Substitutions in a minibinder against a Nocardia DUF4254 protein

The target is a DUF4254 domain-containing protein from Nocardia.

Target sequence: MTTTAVPDLAWPSQDSLLLAIRGQHIGRHPITRWAYQLGVVHTLLLDQPATVGIGCRRDRLVTAIDRWLRERAPAPHPNARPCPESVGALVDRIAAMQVRAFRLLMTRAADDPEVHDSWTSLAVLVEAYNDLVTGIDHRIYHLHTPQP

Starting binder sequence: PSRADLSPEQLEERARRNLGESPFRGAIEHGDVRLFERLEAAGRGWVFTDAELARFRAALEASLEERRAR

The two are predicted to dock like this:
Amino acid sequence: MTTTAVPDLAWPSQDSLLLAIRGQHIGRHPITRWAYQLGVVHTLLLDQPATVGIGCRRDRLVTAIDRWLRERAPAPHPNARPCPESVGALVDRIAAMQVRAFRLLMTRAADDPEVHDSWTSLAVLVEAYNDLVTGIDHRIYHLHTPQP
Amino acid sequence: PSRADLSPEQLEERARRNLGESPFRGAIEHGDVRLFERLEAAGRGWVFTDAELARFRAALEASLEERRAR
């Protein structure tokens, strides 16, 4: 009896991450599953900001991502630098910006500067994600650890 | 050129283009015409050329035809 394992260290692509945050395709990867839940959190923050415990829920998701990665990321090179931010924190910022960007897209005029500004901000965050993933995979970064 | 060689404006432009088809992909795959049209209107003349948008619309139309055939 053999269980087929999904590679735990395979990073979600930017597209997989963004689809998961919107609930369009969540996938099996733990990071995309947590990213989906961050999308739900940020939608609630826009729609029902008084939801009890929403900040704690967000913080637990960020911590879950960072803990999972600390257990599985490759050992850094001796000269590796700390990541500029934790992966969990970056995924949280991406989820927040994507939820906001789509809300603005659907509710504002197409030429409203906030629509373009939010999409530019999202694009910059996605580039940061790609850079962070590449740096960790190439052992150039060691993880920004909040703790076990 | 590496990211270190690019101005802030060049980095933003590259980032916007690298985001690319991603927001359209969900709309196309789910046949979400309303979302597609919002993305098209916001992106025209800003991020996407008319040729790129025509390619995305052809993909949407193929997706809608496939869904209709089901």
């Amino acid at each position: 009896m053999t269980t087929t394992a999904v590679p735990d260290l395979a990073w979600p692509s930017q597209d997989s991450l963004l689809l998961a945050i919107r609930g369009q395709h969540i996938g099996r990867h733990p990071i995309t599953r947590w990213a989906y839940q961050l999308g739900v959190v940020h939608t609630l923050l826009l729609d029902q900001p008084a939801t009890v415990g929403i900040g704690c829920r967000r913080d637990r998701l960020v911590t879950a991502i960072d803990r999972w990665l600390r257990e599985r990321a490759p050992a850094p090179h001796p000269n590796a630098r700390p990541c500029p931010e934790s992966v969990g924190a970056l995924v949280d910022r991406i989820a927040a910006m994507q939820v906001r960007a789509f809300r603005l897209l659907m509710t504002r005029a197409a030429d409203d500067p906030e629509v373009h500004d939010s999409w530019t901000s999202l694009a910059v965050l996605v580039e940061a994600y790609n850079d962070l993933v590449t740096g960790i995979d190439h052992r150039i970064y060691h993880l920004h650890t909040p703790q076990p | 050129p590496s990211r270190a060689d690019l101005s802030p404006e060049q980095l933003e432009e590259r980032a916007r283009r690298n985001l690319g088809e991603s927001p359209f992909r969900g709309a196309i795959e789910h046949g979400d015409v309303r979302l597609f049209e919002r993305l098209e209107a916001a992106g025209r003349g800003w991020v996407f050329t008319d040729a790129e948008l025509a390619r995305f619309r052809a993909a949407l139309e193929a997706s809608l035809e496939e869904r209709r055939a089901r």

All structures and binding outcomes here are predictions drawn from modelled interfaces, not measurements.

What does N18L/H30W/R38M do to the modelled strength of the complex?

Prediction: It weakens it greatly. In the binder's first helix, Asn18 hydrogen-bonds to target Gln14 and Glu127, and His30 to target Gln24. In its second helix, Arg38 hydrogen-bonds to the target backbone at Leu105 and Arg108. The hydrophobic replacements keep none of these bonds, and the binder docks differently, with Met38 against target Trp119, Leu122 and Ala123. The polar contacts may help set its orientation.

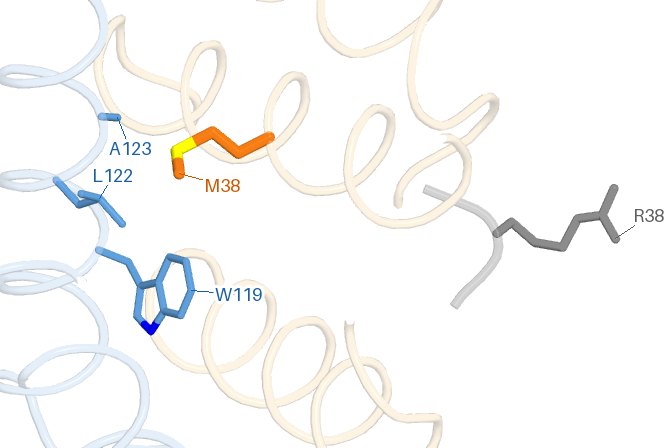
R38M near target Trp119, Leu122 and Ala123, with the old binder overlaid on the new pose, the old side chain gray, the new one orange and target residues blue. Throughout, dashed lines are the polar contacts of just the one model drawn; the text counts only contacts that most of the models share.

Is the R3A/R38Q/L39Q variant predicted to bind the target more strongly?

Prediction: No, it appears to bind far more weakly, and cannot be placed reliably. Alanine cannot form the salt bridges from binder loop residue Arg3 to target Glu127 and Asp131. Glutamine shortens the reach of binder position 38 and puts a polar group where Leu39 lies against target Leu105 and Trp119. Any of these changes could contribute.

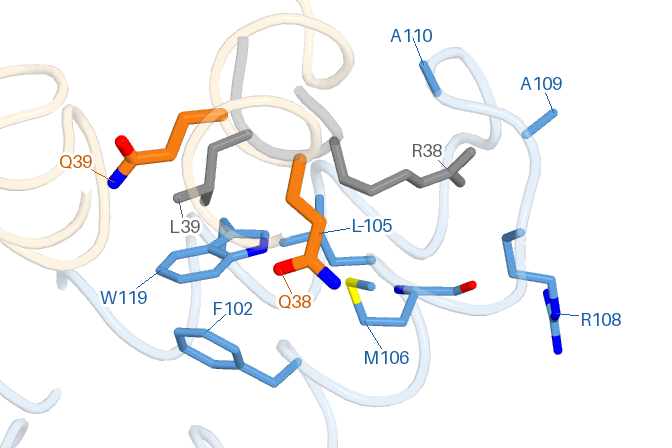
R38Q/L39Q overlaid on the parent pose, near target Phe102, Leu105, Met106, Arg108 and Trp119.

Is the A42S variant predicted to be the better binder here?

Prediction: No, it is predicted to be worse. Position 42, in the binder's second helix, makes a backbone hydrogen bond with target His116 as either alanine or serine, so the contacts do not explain the loss.

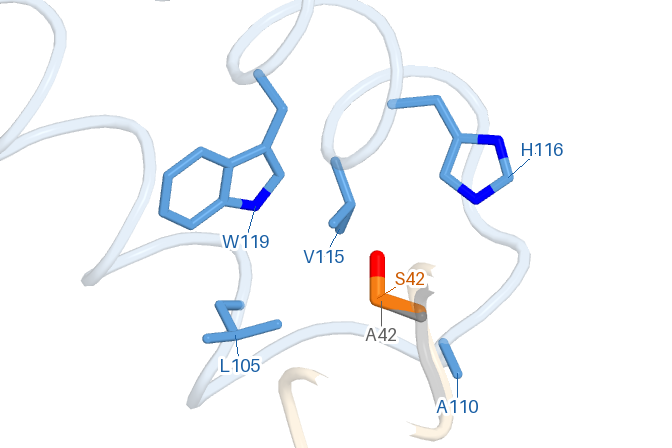
A42S beside target Leu105, Ala110, Val115, His116 and Trp119.

Does E12F/R14L/A15V bring about stronger predicted binding than that of the parent sequence?

Prediction: No, binding weakens. All three substitutions lie in the binder's first helix. Phe12 loses the contact Glu12 has with target Thr120, and Val15 touches target Ala123 but, unlike Ala15, not Val124. Leu14 rests against target Ala123, Val124 and Glu127, giving up Arg14's salt bridge to that glutamate. Binder Arg3 also trades its salt bridge with target Asp131 for one with Asp117, while binder Arg16 and Ser22 lose hydrogen bonds. The new packing apparently fails to repay these losses.

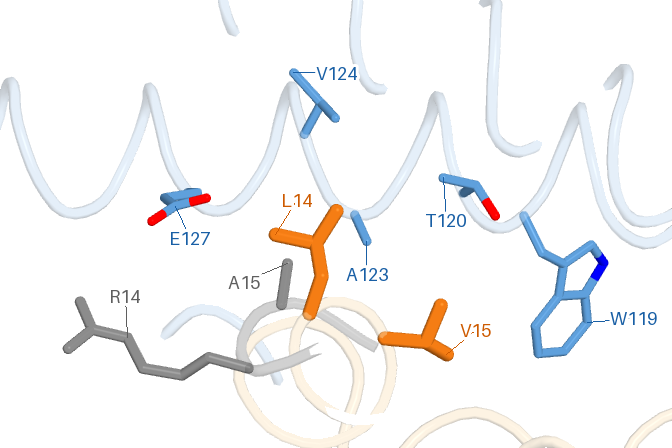
R14L/A15V near target Thr120, Ala123, Val124 and Glu127, with the old binder overlaid on the new pose.

What does E12Y do to the modelled strength of the complex?

Prediction: It weakens it greatly. Binder Tyr12 keeps the contact with target Thr120 and adds Val124, and binder Leu19 and Pro23 gain packing. However, binder Ala15 leaves target Val124, and the hydrogen bonds from Arg16 and Asn18 to target Thr120 and Gln14 disappear. Both variants with a ring at position 12 lose that Arg16 bond, suggesting that bulk here disturbs how the helix sits.

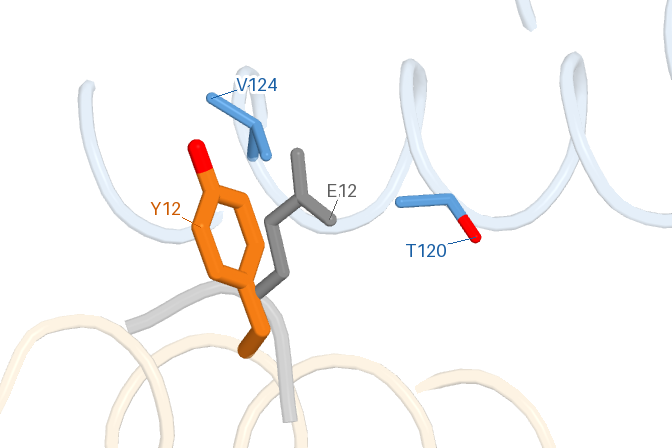
E12Y beside target Thr120 and Val124.

Is the G43L variant predicted to bind the target more strongly?

Prediction: Yes, it appears to bind more strongly. Gly43, in the binder's second helix, has no lasting contact with the target, whereas Leu43 reaches target Trp119. Leucine probably helps by covering more of the indole ring, and it also favors a helix more than glycine does. G43L joins the parent sequence.

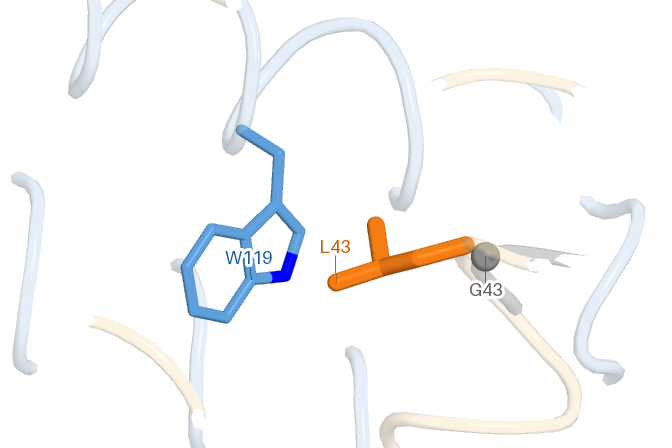
G43L beside target Trp119.

Is the R3G/R14M/A42E variant predicted to be the better binder here?

Prediction: No, it is predicted to be far worse, with no dependable docking arrangement. The binder gives up the arginines that pair with target Glu127 and Asp131. It also gains a long acidic side chain where Ala42 fits against target Ala110. Lost charge pairing and crowding are both plausible causes.

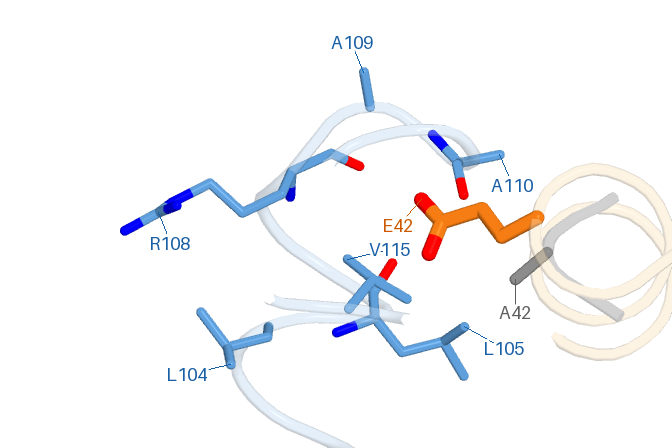
A42E overlaid on the parent pose, near target Leu105, Arg108, Ala110 and Val115.

Does H30T/R38F/A42N bring about stronger predicted binding than that of the parent sequence?

Prediction: No, binding weakens sharply, and the binder's placement is uncertain. Its Phe38 cannot reproduce arginine's hydrogen bonds to the target backbone at Leu105 and Arg108. Its Thr30 may fall short of histidine's partner, target Gln24, and Asn42 may be too large for alanine's place beside target Ala110.

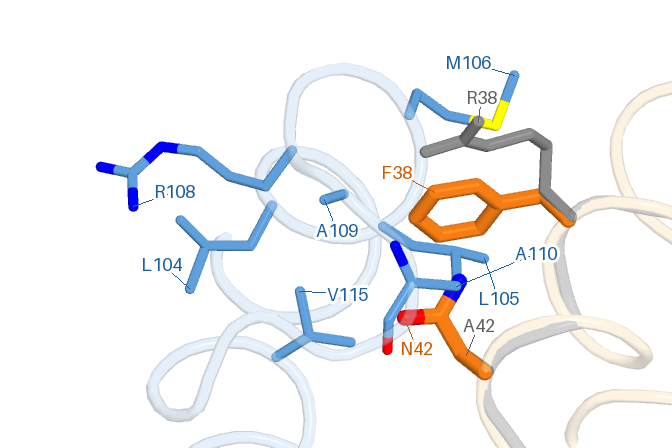
R38F/A42N overlaid on the parent pose, near target Leu105, Met106, Arg108 and Ala110.

What does A42S do to the modelled strength of the complex now that binder Leu43 is present?

Prediction: It weakens it again. Binder Ser42 keeps the backbone bond with target His116 but lacks alanine's contact with target Ala110. Hydrogen bonds from binder Arg16, Asn18 and His30 to target Thr120, Glu127 and Gln24 also vanish. Since serine fares worse on both backgrounds, a shared cause may be the cost of partly burying its hydroxyl.

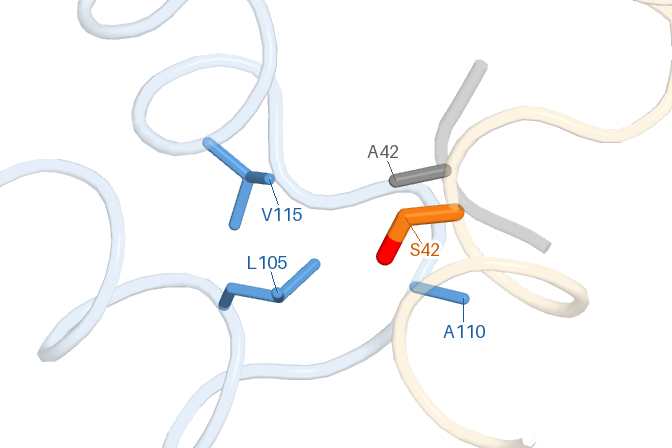
A42S beside target Leu105, Ala110 and Val115.

Is the A15W/R34M/A41M variant predicted to bind the target more strongly?

Prediction: No, it appears to bind far more weakly, and no trustworthy pose emerges. Binder Ala15 sits against target Ala123, Val124 and Glu127, where tryptophan probably has too little room. In the second helix, Arg34 touches target Met106 and Ala41 only grazes target Ala110, but their methionine replacements may share the blame.

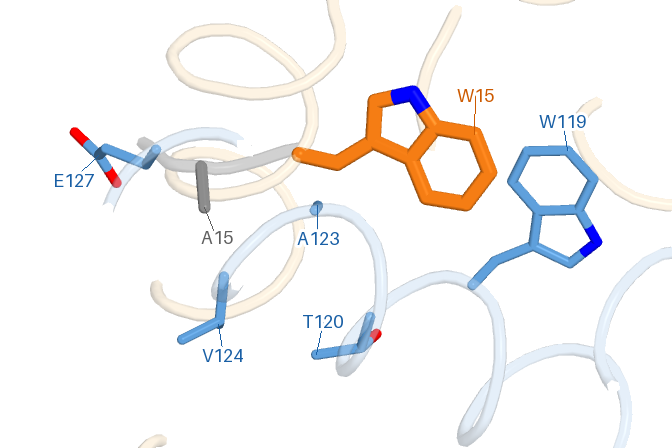
A15W overlaid on the parent pose, near target Thr120, Ala123, Val124 and Glu127.

Is the N18R/P23Y/W46F variant predicted to be the better binder here?

Prediction: Yes, it is predicted to be better. Binder Arg18 keeps the backbone bond with target Gln14 and replaces asparagine's hydrogen bond to target Glu127 with a salt bridge and packing. Where binder Pro23 touches only target Trp119, Tyr23 also meets target Arg22, Gln98 and Phe102, hydrogen-bonding to Gln98. In the binder's loop, Phe46 retains tryptophan's contacts with target His116 and Trp119.

Elsewhere, binder Arg16 gains a backbone bond with target Trp119, while His30 loses its bond to the backbone of target Gln24. Charge pairing and wider aromatic packing plausibly explain the gain, though no substitution is tested alone. All three join G43L in the parent sequence.

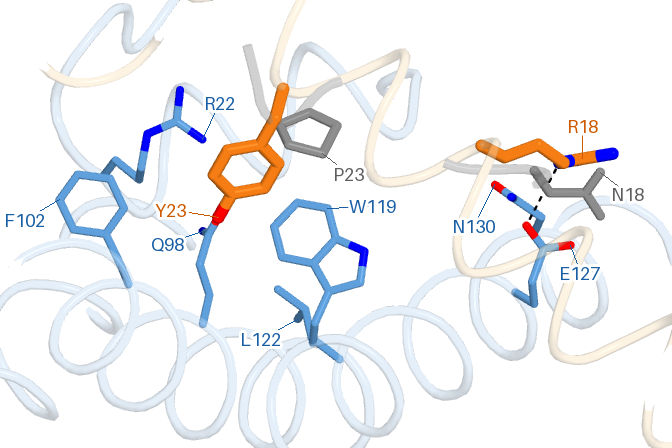
N18R/P23Y among target Arg22, Gln98, Phe102, Trp119 and Glu127.

Does A41G bring about stronger predicted binding than that of the parent sequence?

Prediction: No, binding roughly matches it. Binder position 41 only brushes target Ala110 with either residue, so the methyl group seems to add little. The parent sequence keeps Ala41.

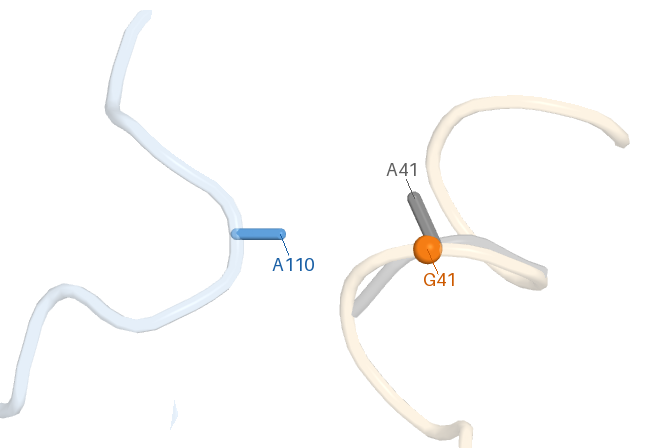
A41G beside target Ala110.

What does R18H/S22N/R38Q do to the modelled strength of the complex?

Prediction: It weakens it greatly. The binder shifts to another pose, in which none of the new residues holds a contact. It loses Arg18's salt bridge to target Glu127, Ser22's hydrogen bonds to target Gln14 and Asp15, and Arg38's bonds to the target backbone. Histidine and glutamine may lack the reach and charge to stand in for arginine.

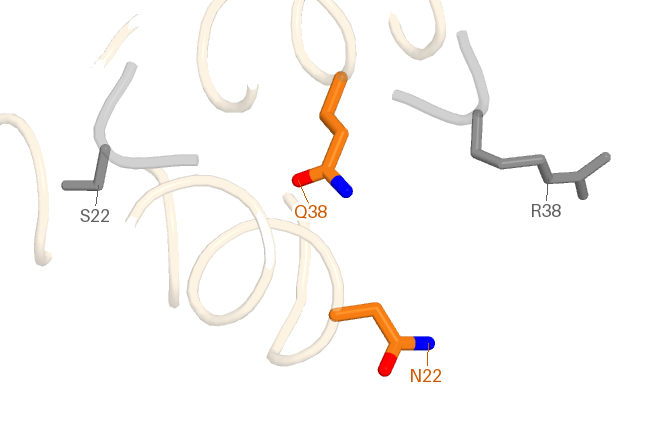
S22N/R38Q with the old binder overlaid on the new pose and no target residues drawn.

Is the R16M/L19V/R38L variant predicted to bind the target more strongly?

Prediction: No, it appears to bind far more weakly, although each new residue still touches the target. Binder Met16 lacks arginine's hydrogen bonds with target Trp119 and Thr120. Binder Val19 loses target Leu18 and Leu122 while gaining Val126. Binder Leu38 stays against target Leu105 and Met106 but makes no bonds to the backbone there. Hydrophobic contact alone seems a poor replacement for the original fit and hydrogen bonding.

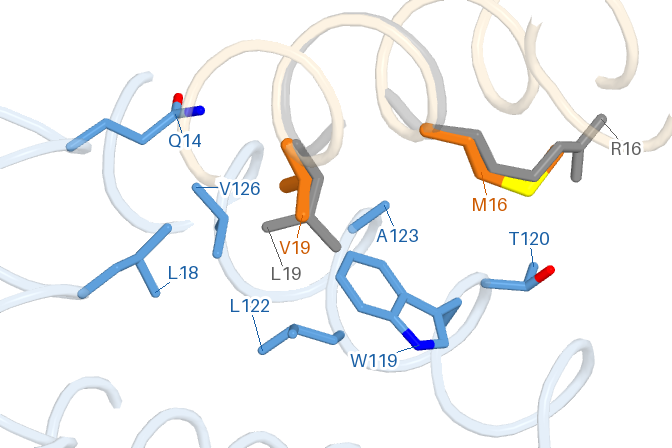
R16M/L19V among target Leu18, Trp119, Thr120, Leu122, Ala123 and Val126.

Is the Y23F/R34W/L35I variant predicted to be the better binder here?

Prediction: No, it is predicted to be far worse. The binder docks differently, leaving all three new residues without stable partners. Its Phe23 lacks the hydroxyl suited to target Gln98, Trp34 adds bulk where arginine skims target Met106, and Ile35 reshapes a side chain that rests on target Phe102. The loss cannot be assigned to the hydroxyl alone.

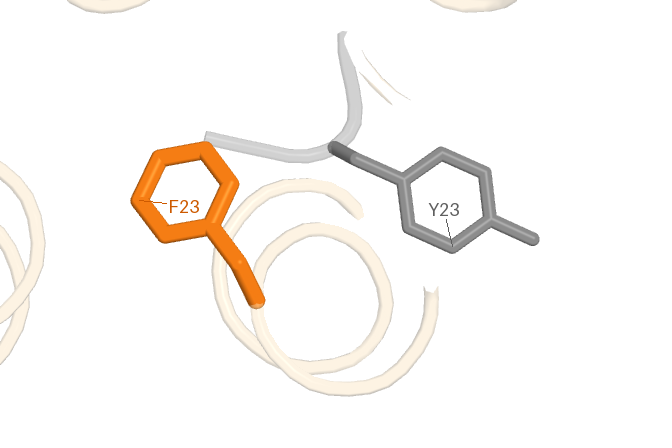
Y23F with the old binder overlaid on the new pose and no target residues drawn.

Does R16Q/Y23R/H30G bring about stronger predicted binding than that of the parent sequence?

Prediction: No, binding weakens sharply. The pose changes, and the binder loses Arg16's hold on target Trp119 and Thr120, Tyr23's broad packing, and His30's bond to target Gln24. None of the replacements finds a lasting contact. Binder Arg23 might also be repelled by target Arg22.

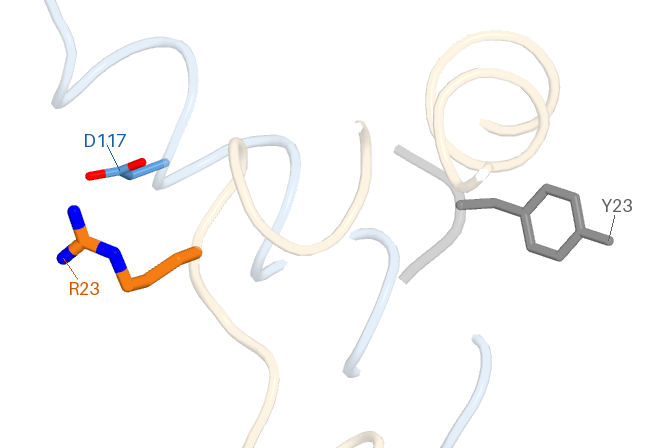
Y23R and target Asp117, with the old binder overlaid on the new pose.

The best design overall carries N18R/P23Y/G43L/W46F. It is predicted to bind far better than the starting design, with a confidently modelled interface.

Final binder sequence: PSRADLSPEQLEERARRRLGESYFRGAIEHGDVRLFERLEAALRGFVFTDAELARFRAALEASLEERRAR

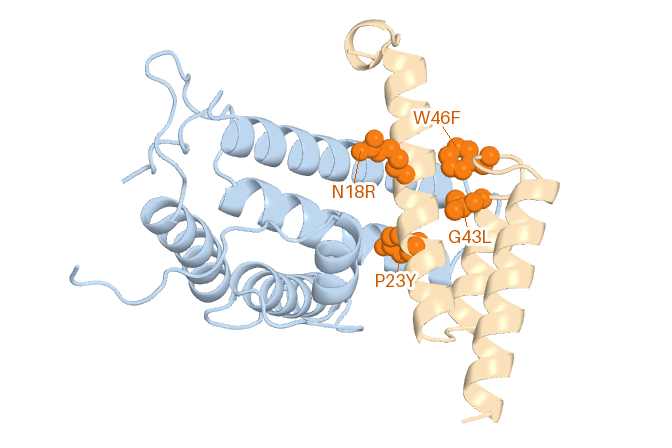
The whole final complex, with the target pale blue, the binder pale orange and the N18R/P23Y/G43L/W46F side chains as orange spheres.

The predictions favor a binder that surrounds target Trp119 with hydrophobic side chains, here Leu19, Tyr23, Leu39, Leu43 and Phe46. Only Leu43 has its benefit shown in isolation. Binder Tyr23 and Leu35 extend this patch over target Phe102, and the tyrosine also offers a hydrogen bond to target Gln98.

Around this patch, they favor arginines at binder positions 3, 18 and 25, facing target Asp131, Glu127 and Asp15 respectively. They also favor hydrogen bonds from binder Arg16 to target Thr120, Ser22 to target Gln14 and Asp15, His30 to target Gln24, and Arg38 to the target backbone at Leu105 and Arg108. Every variant that replaces Arg38 fares far worse, though each carries other substitutions too.

The predictions favor keeping alanine at binder position 42, where even serine costs something, and probably at 15, while position 41 tolerates glycine. They argue against aromatic rings at binder position 12, and against trading salt bridges and hydrogen bonds for hydrophobic bulk.